The binder, an antibody Fv, covers a mostly helical surface of an HTH merR-type domain-containing protein from unclassified Planctomycetaceae. Leucine, valine, isoleucine and methionine side chains lie there among several arginines, and a loop near the N-terminus extends the site.

Target sequence: MPQEPLLTTEQLAEALKIPETLIRSFRDQGLLPPVAASPEADSSEPRYMRSEVVRSLRQHPEAMDAIRQAMRQS

Starting Fv: VH: EVQLQQSGPELVKPGASVKISCKTSGYTFTDNIIYWVKQSLGKSLEWIGGNDPAFGITTYKQFFKGKATLTVDKSSSTAYMELRSLTSEDSAVYYCAREGNILLSPFAFWGQGTSVTVSS VL: DIVMTQSQKFMSTSVGDRVSVTCKSSQNIGDNLAWYQQKPGQSPKALIYSASYRHSGVPDHFTGSGSGTDFTLTISNVQSADLAEYFCQQYLTTSYTFGGGTKLEIK

Predicted structure:
Amino acid sequence: MPQEPLLTTEQLAEALKIPETLIRSFRDQGLLPPVAASPEADSSEPRYMRSEVVRSLRQHPEAMDAIRQAMRQS
Amino acid sequence: EVQLQQSGPELVKPGASVKISCKTSGYTFTDNIIYWVKQSLGKSLEWIGGNDPAFGITTYKQFFKGKATLTVDKSSSTAYMELRSLTSEDSAVYYCAREGNILLSPFAFWGQGTSVTVSS
Amino acid sequence: DIVMTQSQKFMSTSVGDRVSVTCKSSQNIGDNLAWYQQKPGQSPKALIYSASYRHSGVPDHFTGSGSGTDFTLTISNVQSADLAEYFCQQYLTTSYTFGGGTKLEIK
Repeated sequence: MPQEPLLTTEQLAEALKIPETLIRSFRDQGLLPPVAASPEADSSEPRYMRSEVVRSLRQHPEAMDAIRQAMRQS
Repeated sequence: EVQLQQSGPELVKPGASVKISCKTSGYTFTDNIIYWVKQSLGKSLEWIGGNDPAFGITTYKQFFKGKATLTVDKSSSTAYMELRSLTSEDSAVYYCAREGNILLSPFAFWGQGTSVTVSS
Repeated sequence: DIVMTQSQKFMSTSVGDRVSVTCKSSQNIGDNLAWYQQKPGQSPKALIYSASYRHSGVPDHFTGSGSGTDFTLTISNVQSADLAEYFCQQYLTTSYTFGGGTKLEIK
């Protein structure tokens, strides 16, 4: 089982190359996977596995539309 | 411009190993995943695995575990694939490919290919 | 693994014709599908992502369509430069899989 780092929303935005505001929008819409437990994180700083985020977003056409728009404008 | 320049053709004997290089340019090496793809007899394409140099993550298709070893050298912006214990079934053209974006386009840029011929 | 099937291994057409290359996935992949063109002696070139979006620089006579399990690459007003093999590929999962390819021959 590969060791994948747990990412904050800021790190996730960097890794996916999309605006952090868009990541937060996906979270608010319930489009992100469940947060991963982390011993270092408090409850106000959720952590994610990038691979699980990618898989979840790919299953939501509205998320993929928003991502495509963001990529075309950048 | 993004370029992926692969090492030259290999003619090797069964049981040997080969290491193929993929030198990248035109972007920051750690920004994108590099994948490897096999194209064998019958022209099918098979994903082998990939390196994410930013996070030190290497993934393999199950069939290629034990056959392929994927590494990177960040200082030279180069990805490598080593194939071990070669047989005639390993004869193929091997490509490195870079994602355009992890979400939308996993194989957006392709190297020119490296022909590996395993012959006794 | 998700199996990608291109039932037409070879297709023959003429310049100016309209041809459709089909691809079927073994399960619903939404629009997570790409198309690639491989001309003789060359590496693959990305044509389409997200089932219907052209990569930069791809001529507009290439049109991708479909979602779910059934996908089509349509080449309208076929040109001699379109002589190539065409592959579909799913990326719903990170265990990426390709179709077997469709070789387009031009009379």

All structures and binding effects here come from computed models of the complex, not from measurement. Numbering is sequential along each chain and follows no antibody scheme. Binder residues carry VH or VL, and residues without a chain label are the target's. Each mutant is built on and compared with the reference, the best design so far.

## Mutant 1: VL 30

VL G30N, in CDR-L1, is predicted to strengthen binding. The glycine has no steady contact with the target, whereas the asparagine rests against Pro61. A side chain here probably fills space left unused at the edge of the interface. This mutant becomes the reference.

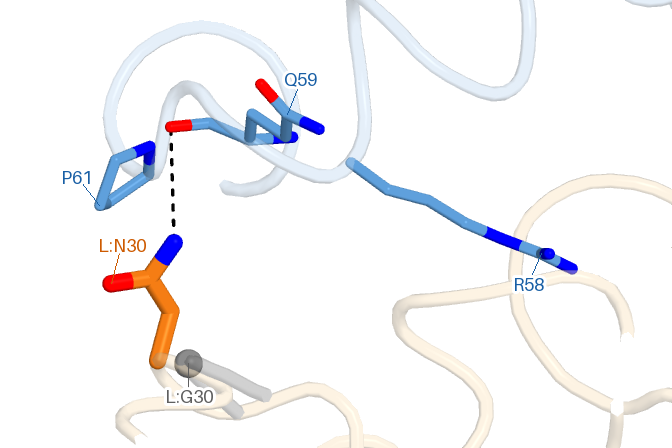
VL G30N near Arg58, Gln59 and Pro61, with the old residue in gray, the new side chain in orange and target residues in blue. In every panel, a dashed line is a polar contact in that particular model; the text counts only contacts that most of the models share.

## Mutant 2: VH 55 and 102, VL 94

Combining VH F55E (CDR-H2), VH I102Y (CDR-H3) and VL T94Y (CDR-L3) gives a large predicted loss. VH Phe55 covers Pro5, Leu7 and Arg50, while the glutamate keeps only Pro5. VH Ile102 lies against Leu16, Arg50 and Val54, with a backbone hydrogen bond to Arg58; the tyrosine gives these up for Lys17 and Met71, perhaps because it is too bulky. VL Tyr94 finds no lasting partner. New salt bridges elsewhere, to Lys17 and Arg50, do not compensate.

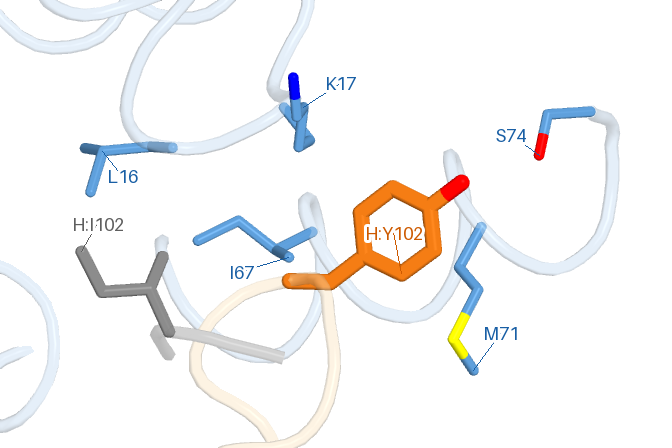
VH I102Y with Leu16, Lys17, Ile67 and Met71, the old binder overlaid on the new pose.

## Mutant 3: VH 31 and 55, VL 92

VH D31Q (CDR-H1), VH F55D and VL L92D (CDR-L3) are together predicted to weaken binding sharply. VH Gln31 keeps the backbone hydrogen bond to Lys17, but VH Asp55 only grazes Pro5. VL Asp92 trades packing against Arg58 and Gln59 for a hydrogen bond to Gln59, and CDR-H3 loses contacts with Leu16, Arg50 and Arg58. Replacing nonpolar packing with short, charged side chains is a plausible cause.

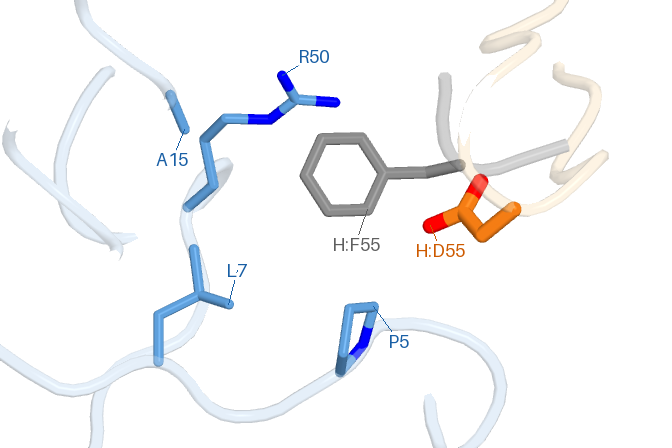
VH F55D with Pro5, Leu7, Ala15 and Arg50.

## Mutant 4: VH 103, VL 91 and 92

VH L103E in CDR-H3, with VL Y91F and L92V in CDR-L3, produces a large predicted loss. The complex cannot be modelled reliably, so the new contacts are unknown. In the reference, VH Leu103 sits among Val54, Leu57 and Ile67, and both VL residues lean on Arg58. Burying a carboxylate in that hydrophobic patch would probably be costly, though its effect is not isolated.

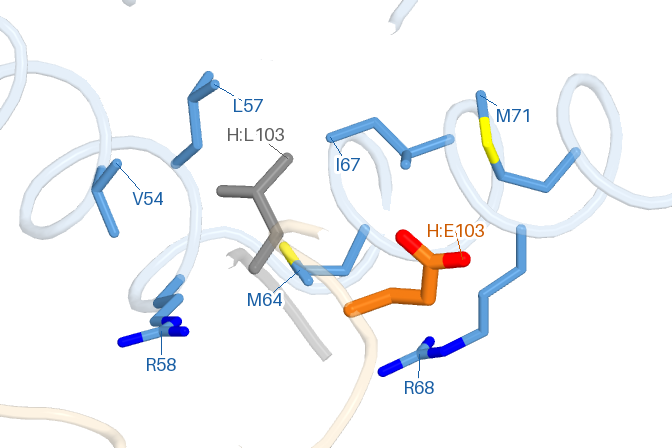
VH L103E with Val54, Leu57, Arg58 and Ile67.

## Mutant 5: VL 53 and 93

VL Y53D (CDR-L2) and T93M (CDR-L3) leave predicted binding about the same. VL Tyr53 lies along Arg68 and hydrogen-bonds to Arg72, while the aspartate forms salt bridges with both. VL Met93 stays peripheral. VL Tyr96 gains a hydrogen bond to Arg58, and VL Ser50 loses one to Arg68. The exchanges seem to cancel, and neither substitution is kept.

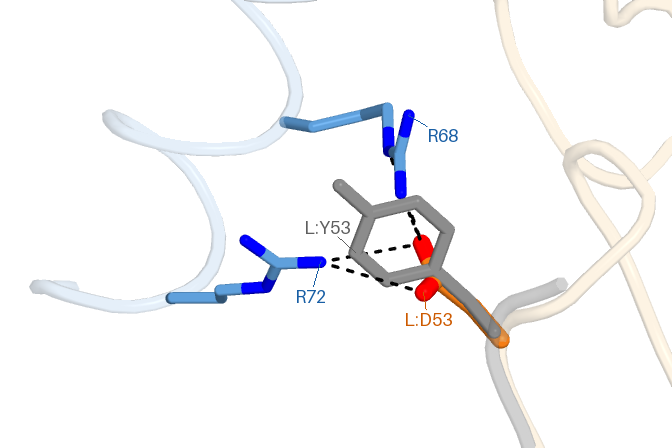
VL Y53D with Arg68 and Arg72.

## Mutant 6: VH 31 and 102, VL 50

With VH D31W, VH I102F and VL S50T (CDR-L2), binding is predicted to weaken greatly. No trustworthy placement of the Fv emerges. The original residues engage Lys17, the Leu16 and Val54 surface, and Arg68, respectively. As in mutant 2, an aromatic ring at VH 102 may fit poorly, but the other substitutions could also be responsible.

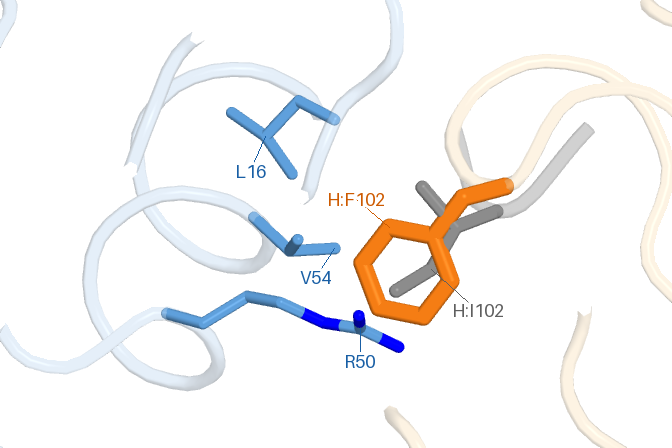
VH I102F with Leu16, Arg50 and Val54.

## Mutant 7: VH 33 and 57, VL 91

VH I33D (CDR-H1), VH I57V (CDR-H2) and VL Y91A together give a predicted gain. VH Ile33 hardly reaches Arg50, whereas the aspartate forms a salt bridge with it. VH Val57 eases off Glu4, only brushing Gln3 to Pro5. VL Ala91 loses the ring's packing against Arg58 but keeps the backbone hydrogen bond, and VL Tyr96 now also bonds to that arginine. The new charge pair is an appealing explanation, although the effects cannot be separated. All three substitutions enter the reference.

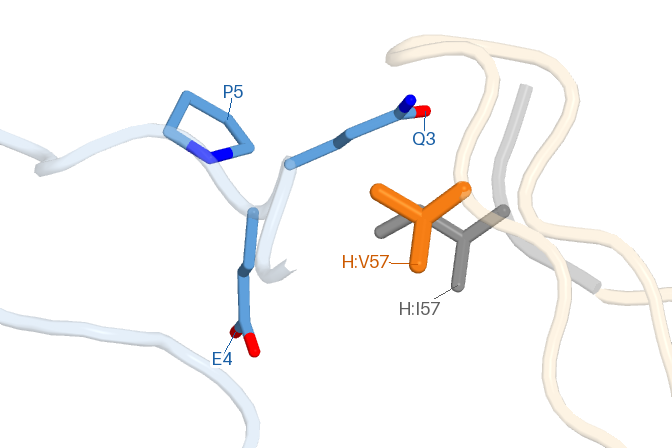
VH I57V with Gln3, Glu4 and Pro5.

## Mutant 8: VH 55, VL 92

VH F55L with VL L92Y is predicted to weaken binding. VH Phe55 contacts Pro5 and Leu7 in this reference; the leucine contacts Pro5 and Arg50. At VL 92, packing moves from Arg58 to Gln59. Leaving Leu7 or Arg58 may account for the loss, despite a new contact between VH Leu104 and Met71.

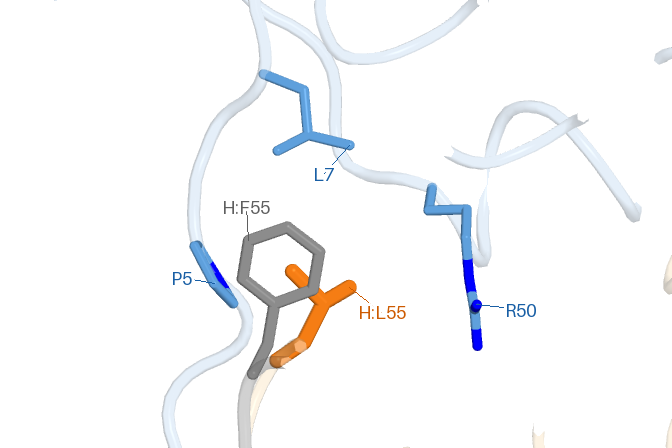
VH F55L with Pro5, Leu7 and Arg50.

## Mutant 9: VH 57, VL 30

VH V57I and VL N30G, both returns to the starting residue, bring a large predicted loss. VH Ile57 presses against Glu4 again, and VL Gly30 lets go of Pro61. This agrees with mutant 1 on the value of the asparagine, though the isoleucine may contribute too.

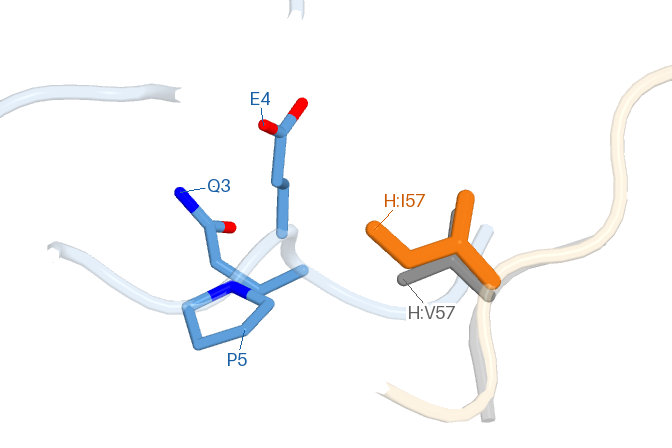
VH V57I with Gln3, Glu4 and Pro5.

## Mutant 10: VH 102, VL 53 and 93

VH I102P, VL Y53F and VL T93K make no clear difference to predicted binding. VH Pro102 retains Leu16 and the backbone hydrogen bond to Arg58 while losing Arg50 and Val54. VL Phe53 still lies on Arg68, without the hydrogen bond or the Arg72 contact, and VL Lys93 has no stable partner. A salt bridge from VH Glu99 to Arg50 and contact between VH Leu103 and Ile18 may offset these losses. The reference stands.

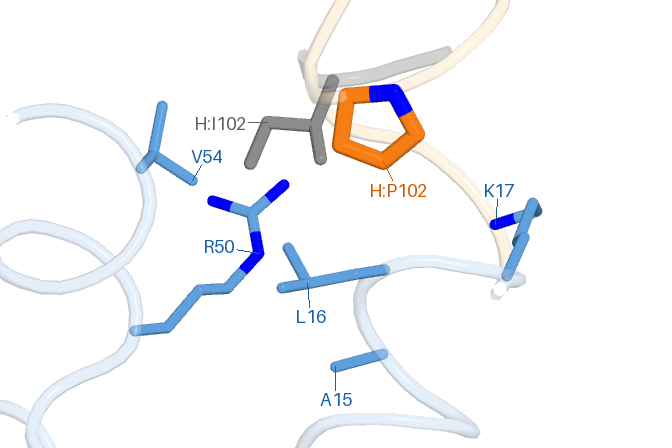
VH I102P with Leu16, Arg50 and Val54.

## Mutant 11: VH 99, VL 94

VH E99D (CDR-H3) with VL T94D is predicted to strengthen binding. Direct contacts do not explain this well: neither residue at VH 99 engages the target steadily, and VL Asp94 merely skims Arg55 and Arg58, where the threonine skimmed Arg58. Negative charge near these arginines may help. Elsewhere, VH Leu104 picks up Met71 and VL Tyr96 settles against Arg58, while VH Ile102 leaves Val54. Both substitutions are carried forward.

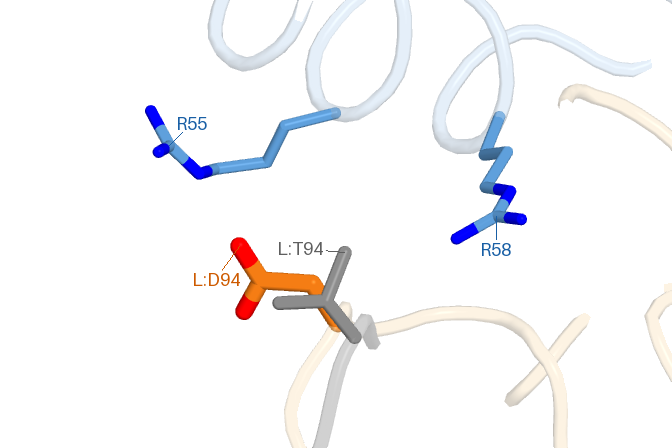
VL T94D with Arg55 and Arg58.

## Mutant 12: VH 33 and 55, VL 93

VH D33Q, VH F55M and VL T93G result in a predicted loss. The neutral VH Gln33 loses the salt bridge to Arg50. VH Met55 keeps Pro5 and Leu7 and adds Arg50, while VL 93 remains marginal and VL Tyr96 stops packing against Arg58. The missing charge pair is a likely contributor, consistent with mutant 7.

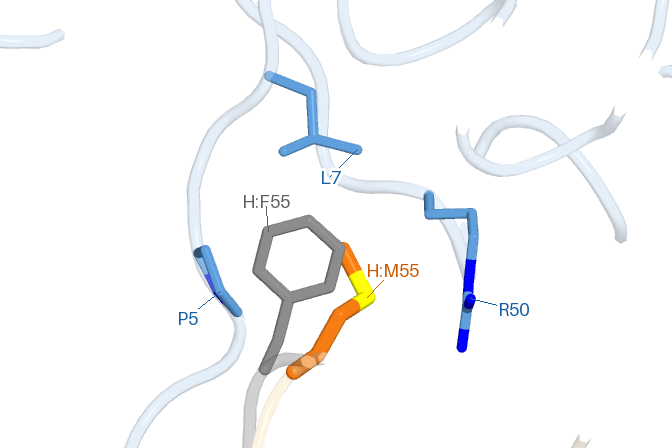
VH F55M with Pro5, Leu7 and Arg50.

## Mutant 13: VH 31 and 52

VH D31L and VH D52K (CDR-H2) are together predicted to be roughly neutral. VH Leu31 preserves the hydrogen bond to Lys17, which runs through the backbone. VH Asp52 pairs with Arg50; the lysine pairs with Glu4 instead, while placing its positive charge near Arg50. The new salt bridge, with added VH Phe55 contacts to Glu4 and Arg50, may balance that repulsion. Neither substitution is retained.

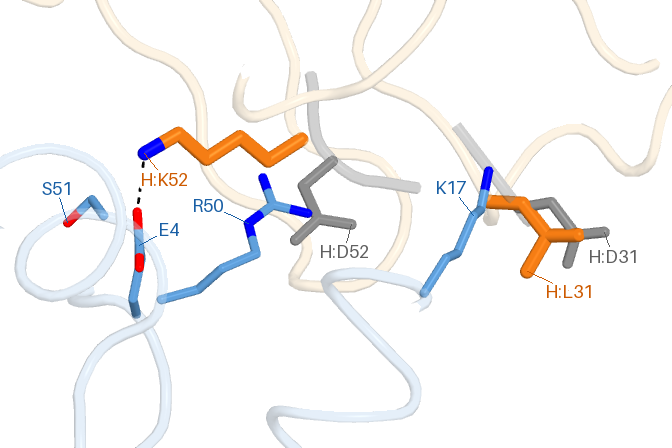
VH D52K and D31L with Glu4, Lys17, Arg50 and Ser51.

## Mutant 14: VH 102

VH I102V alone leaves predicted binding essentially unchanged. Both residues hydrogen-bond to Arg58 through the backbone. The isoleucine does no steady packing in this reference, which may be why trimming one carbon costs little. The reference keeps it.

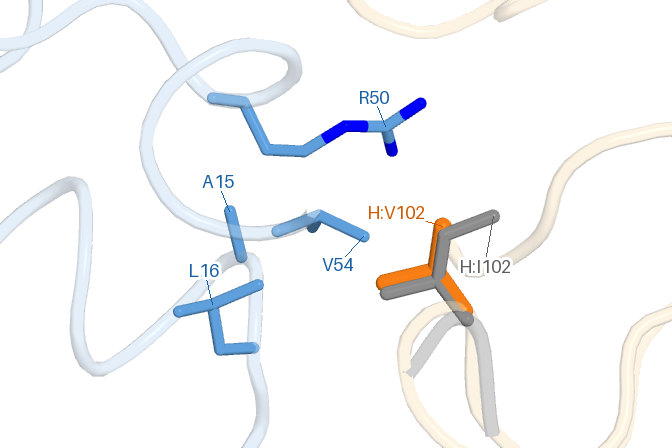
VH I102V with Ala15, Leu16, Arg50 and Val54.

## Mutant 15: VH 103

VH L103F alone is predicted to weaken binding. The ring keeps the leucine's contacts with Leu16, Val54, Leu57 and Ile67 and adds Met64. However, its backbone hydrogen bond to Arg58 disappears, as does the bond from VH Asn101 to the Leu16 backbone. The larger side chain probably nudges the loop out of hydrogen-bonding position, so touching more of the target need not mean a better fit.

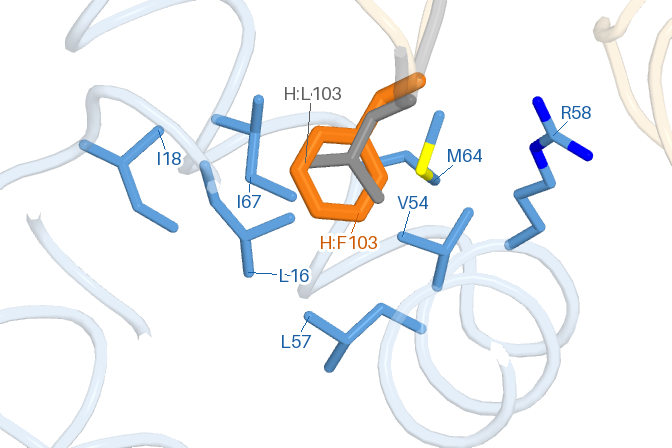
VH L103F with Leu16, Val54, Leu57, Arg58, Met64 and Ile67.

## Mutant 16: VH 103 and 104

VH L103E and L104M, neighbours in CDR-H3, cause a large predicted loss. The glutamate leaves the hydrophobic patch for Arg68 and Met71, the former partners of VH Leu104, and the methionine scarcely meets Arg58. VH Asn101 and VL Tyr96 also lose their hydrogen bonds. As in mutant 4, the patch appears not to accept a charge, though again the glutamate is not tested alone.

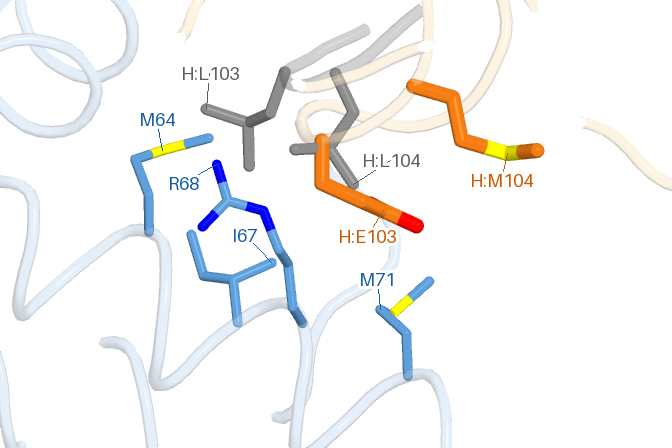
VH L103E and L104M with Met64, Ile67, Arg68 and Met71, the old binder overlaid on the new pose.

## Mutant 17: VH 104

VH L104G by itself is predicted to weaken binding greatly. The leucine's packing against Arg68 and Met71 is gone, and the glycine makes only glancing contact with Arg58. The Fv shifts: VH Ile102 moves onto Met64 and Ile67, while VH Asp31 and VH Val57 lose their holds on Lys17 and Glu4. The leucine therefore seems to position the whole binder, beyond its local contacts.

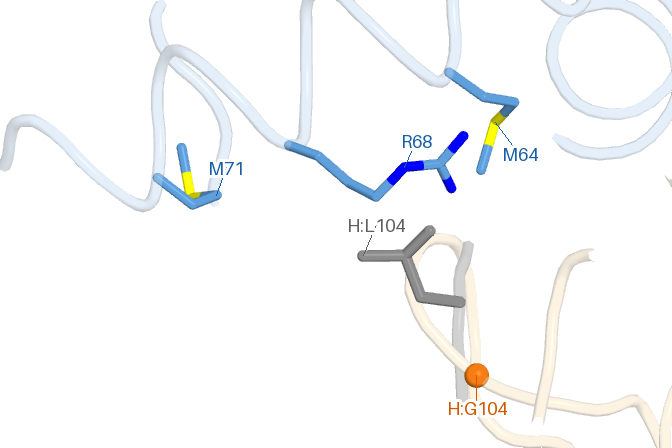
VH L104G with Met64, Arg68 and Met71.

## Mutant 18: VH 55 and 104

Pairing VH F55Y with VH L104S yields a large predicted loss. The tyrosine keeps Pro5 but not Leu7, and the small, polar serine loses Arg68 and Met71. VH Ile102 again slides toward Met64 and Ile67, this time losing its backbone bond to Arg58. The resemblance to mutant 17 suggests that removing the leucine explains much of the result.

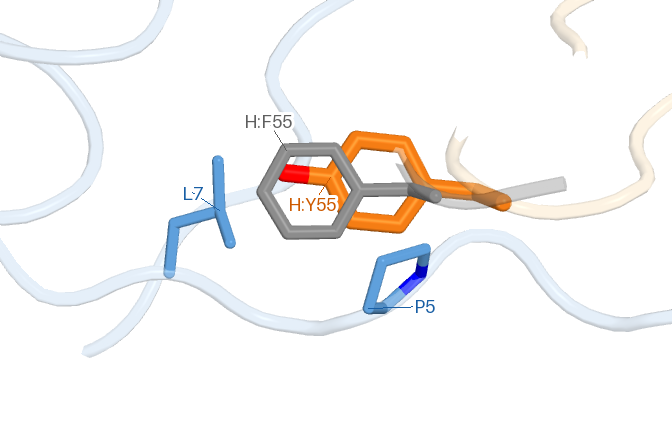
VH F55Y with Pro5 and Leu7.

## The resulting design

Mutant 11 is the best design overall, with a confidently modelled interface and a large predicted gain over the start. It carries VH I33D, I57V and E99D, and VL G30N, Y91A and T94D.

Final Fv: VH: EVQLQQSGPELVKPGASVKISCKTSGYTFTDNDIYWVKQSLGKSLEWIGGNDPAFGVTTYKQFFKGKATLTVDKSSSTAYMELRSLTSEDSAVYYCARDGNILLSPFAFWGQGTSVTVSS VL: DIVMTQSQKFMSTSVGDRVSVTCKSSQNINDNLAWYQQKPGQSPKALIYSASYRHSGVPDHFTGSGSGTDFTLTISNVQSADLAEYFCQQALTDSYTFGGGTKLEIK

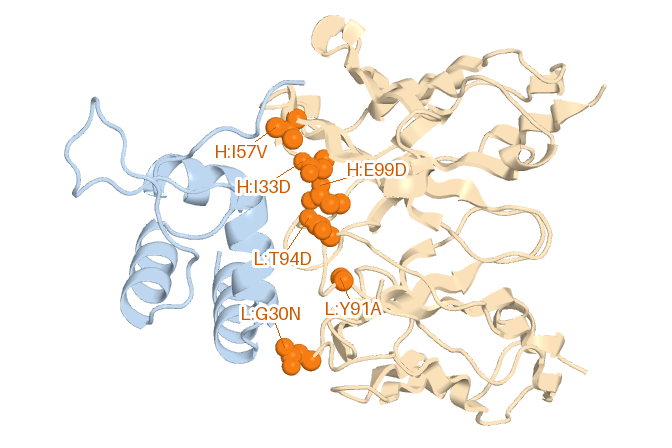
The whole final complex, with the target in pale blue, the binder in pale orange and side chains that differ from the start as orange spheres.

## What this target wants

The predictions favor two leucines at the core of the interface: VH Leu103 against Leu16, Val54, Leu57 and Ile67, and VH Leu104 against Arg68 and Met71. Beside them, Arg58 is held by hydrogen bonds to the backbones of VH 102, VH 103 and VL 91, and to VL Tyr96. Compact nonpolar residues suit VH 102, where isoleucine, valine and, in one combination, proline all serve.

Around this core, the models favor VL Asn30 against Pro61. On the weaker evidence of combined substitutions, they also favor an aspartate at VH 33 facing Arg50, phenylalanine at VH 55 over Pro5 and Leu7, and leucine at VL 92. VH 31, VH 52 and VL 53 appear more tolerant.

The predictions argue against glycine or a small polar residue at VH 104, and against a charge or a larger ring at VH 103. Aromatics at VH 102 and acids at VH 55 appear only in combinations with large predicted losses. Although the site is rich in arginine, negative charge looks useful only where it approaches an arginine without displacing hydrophobic packing.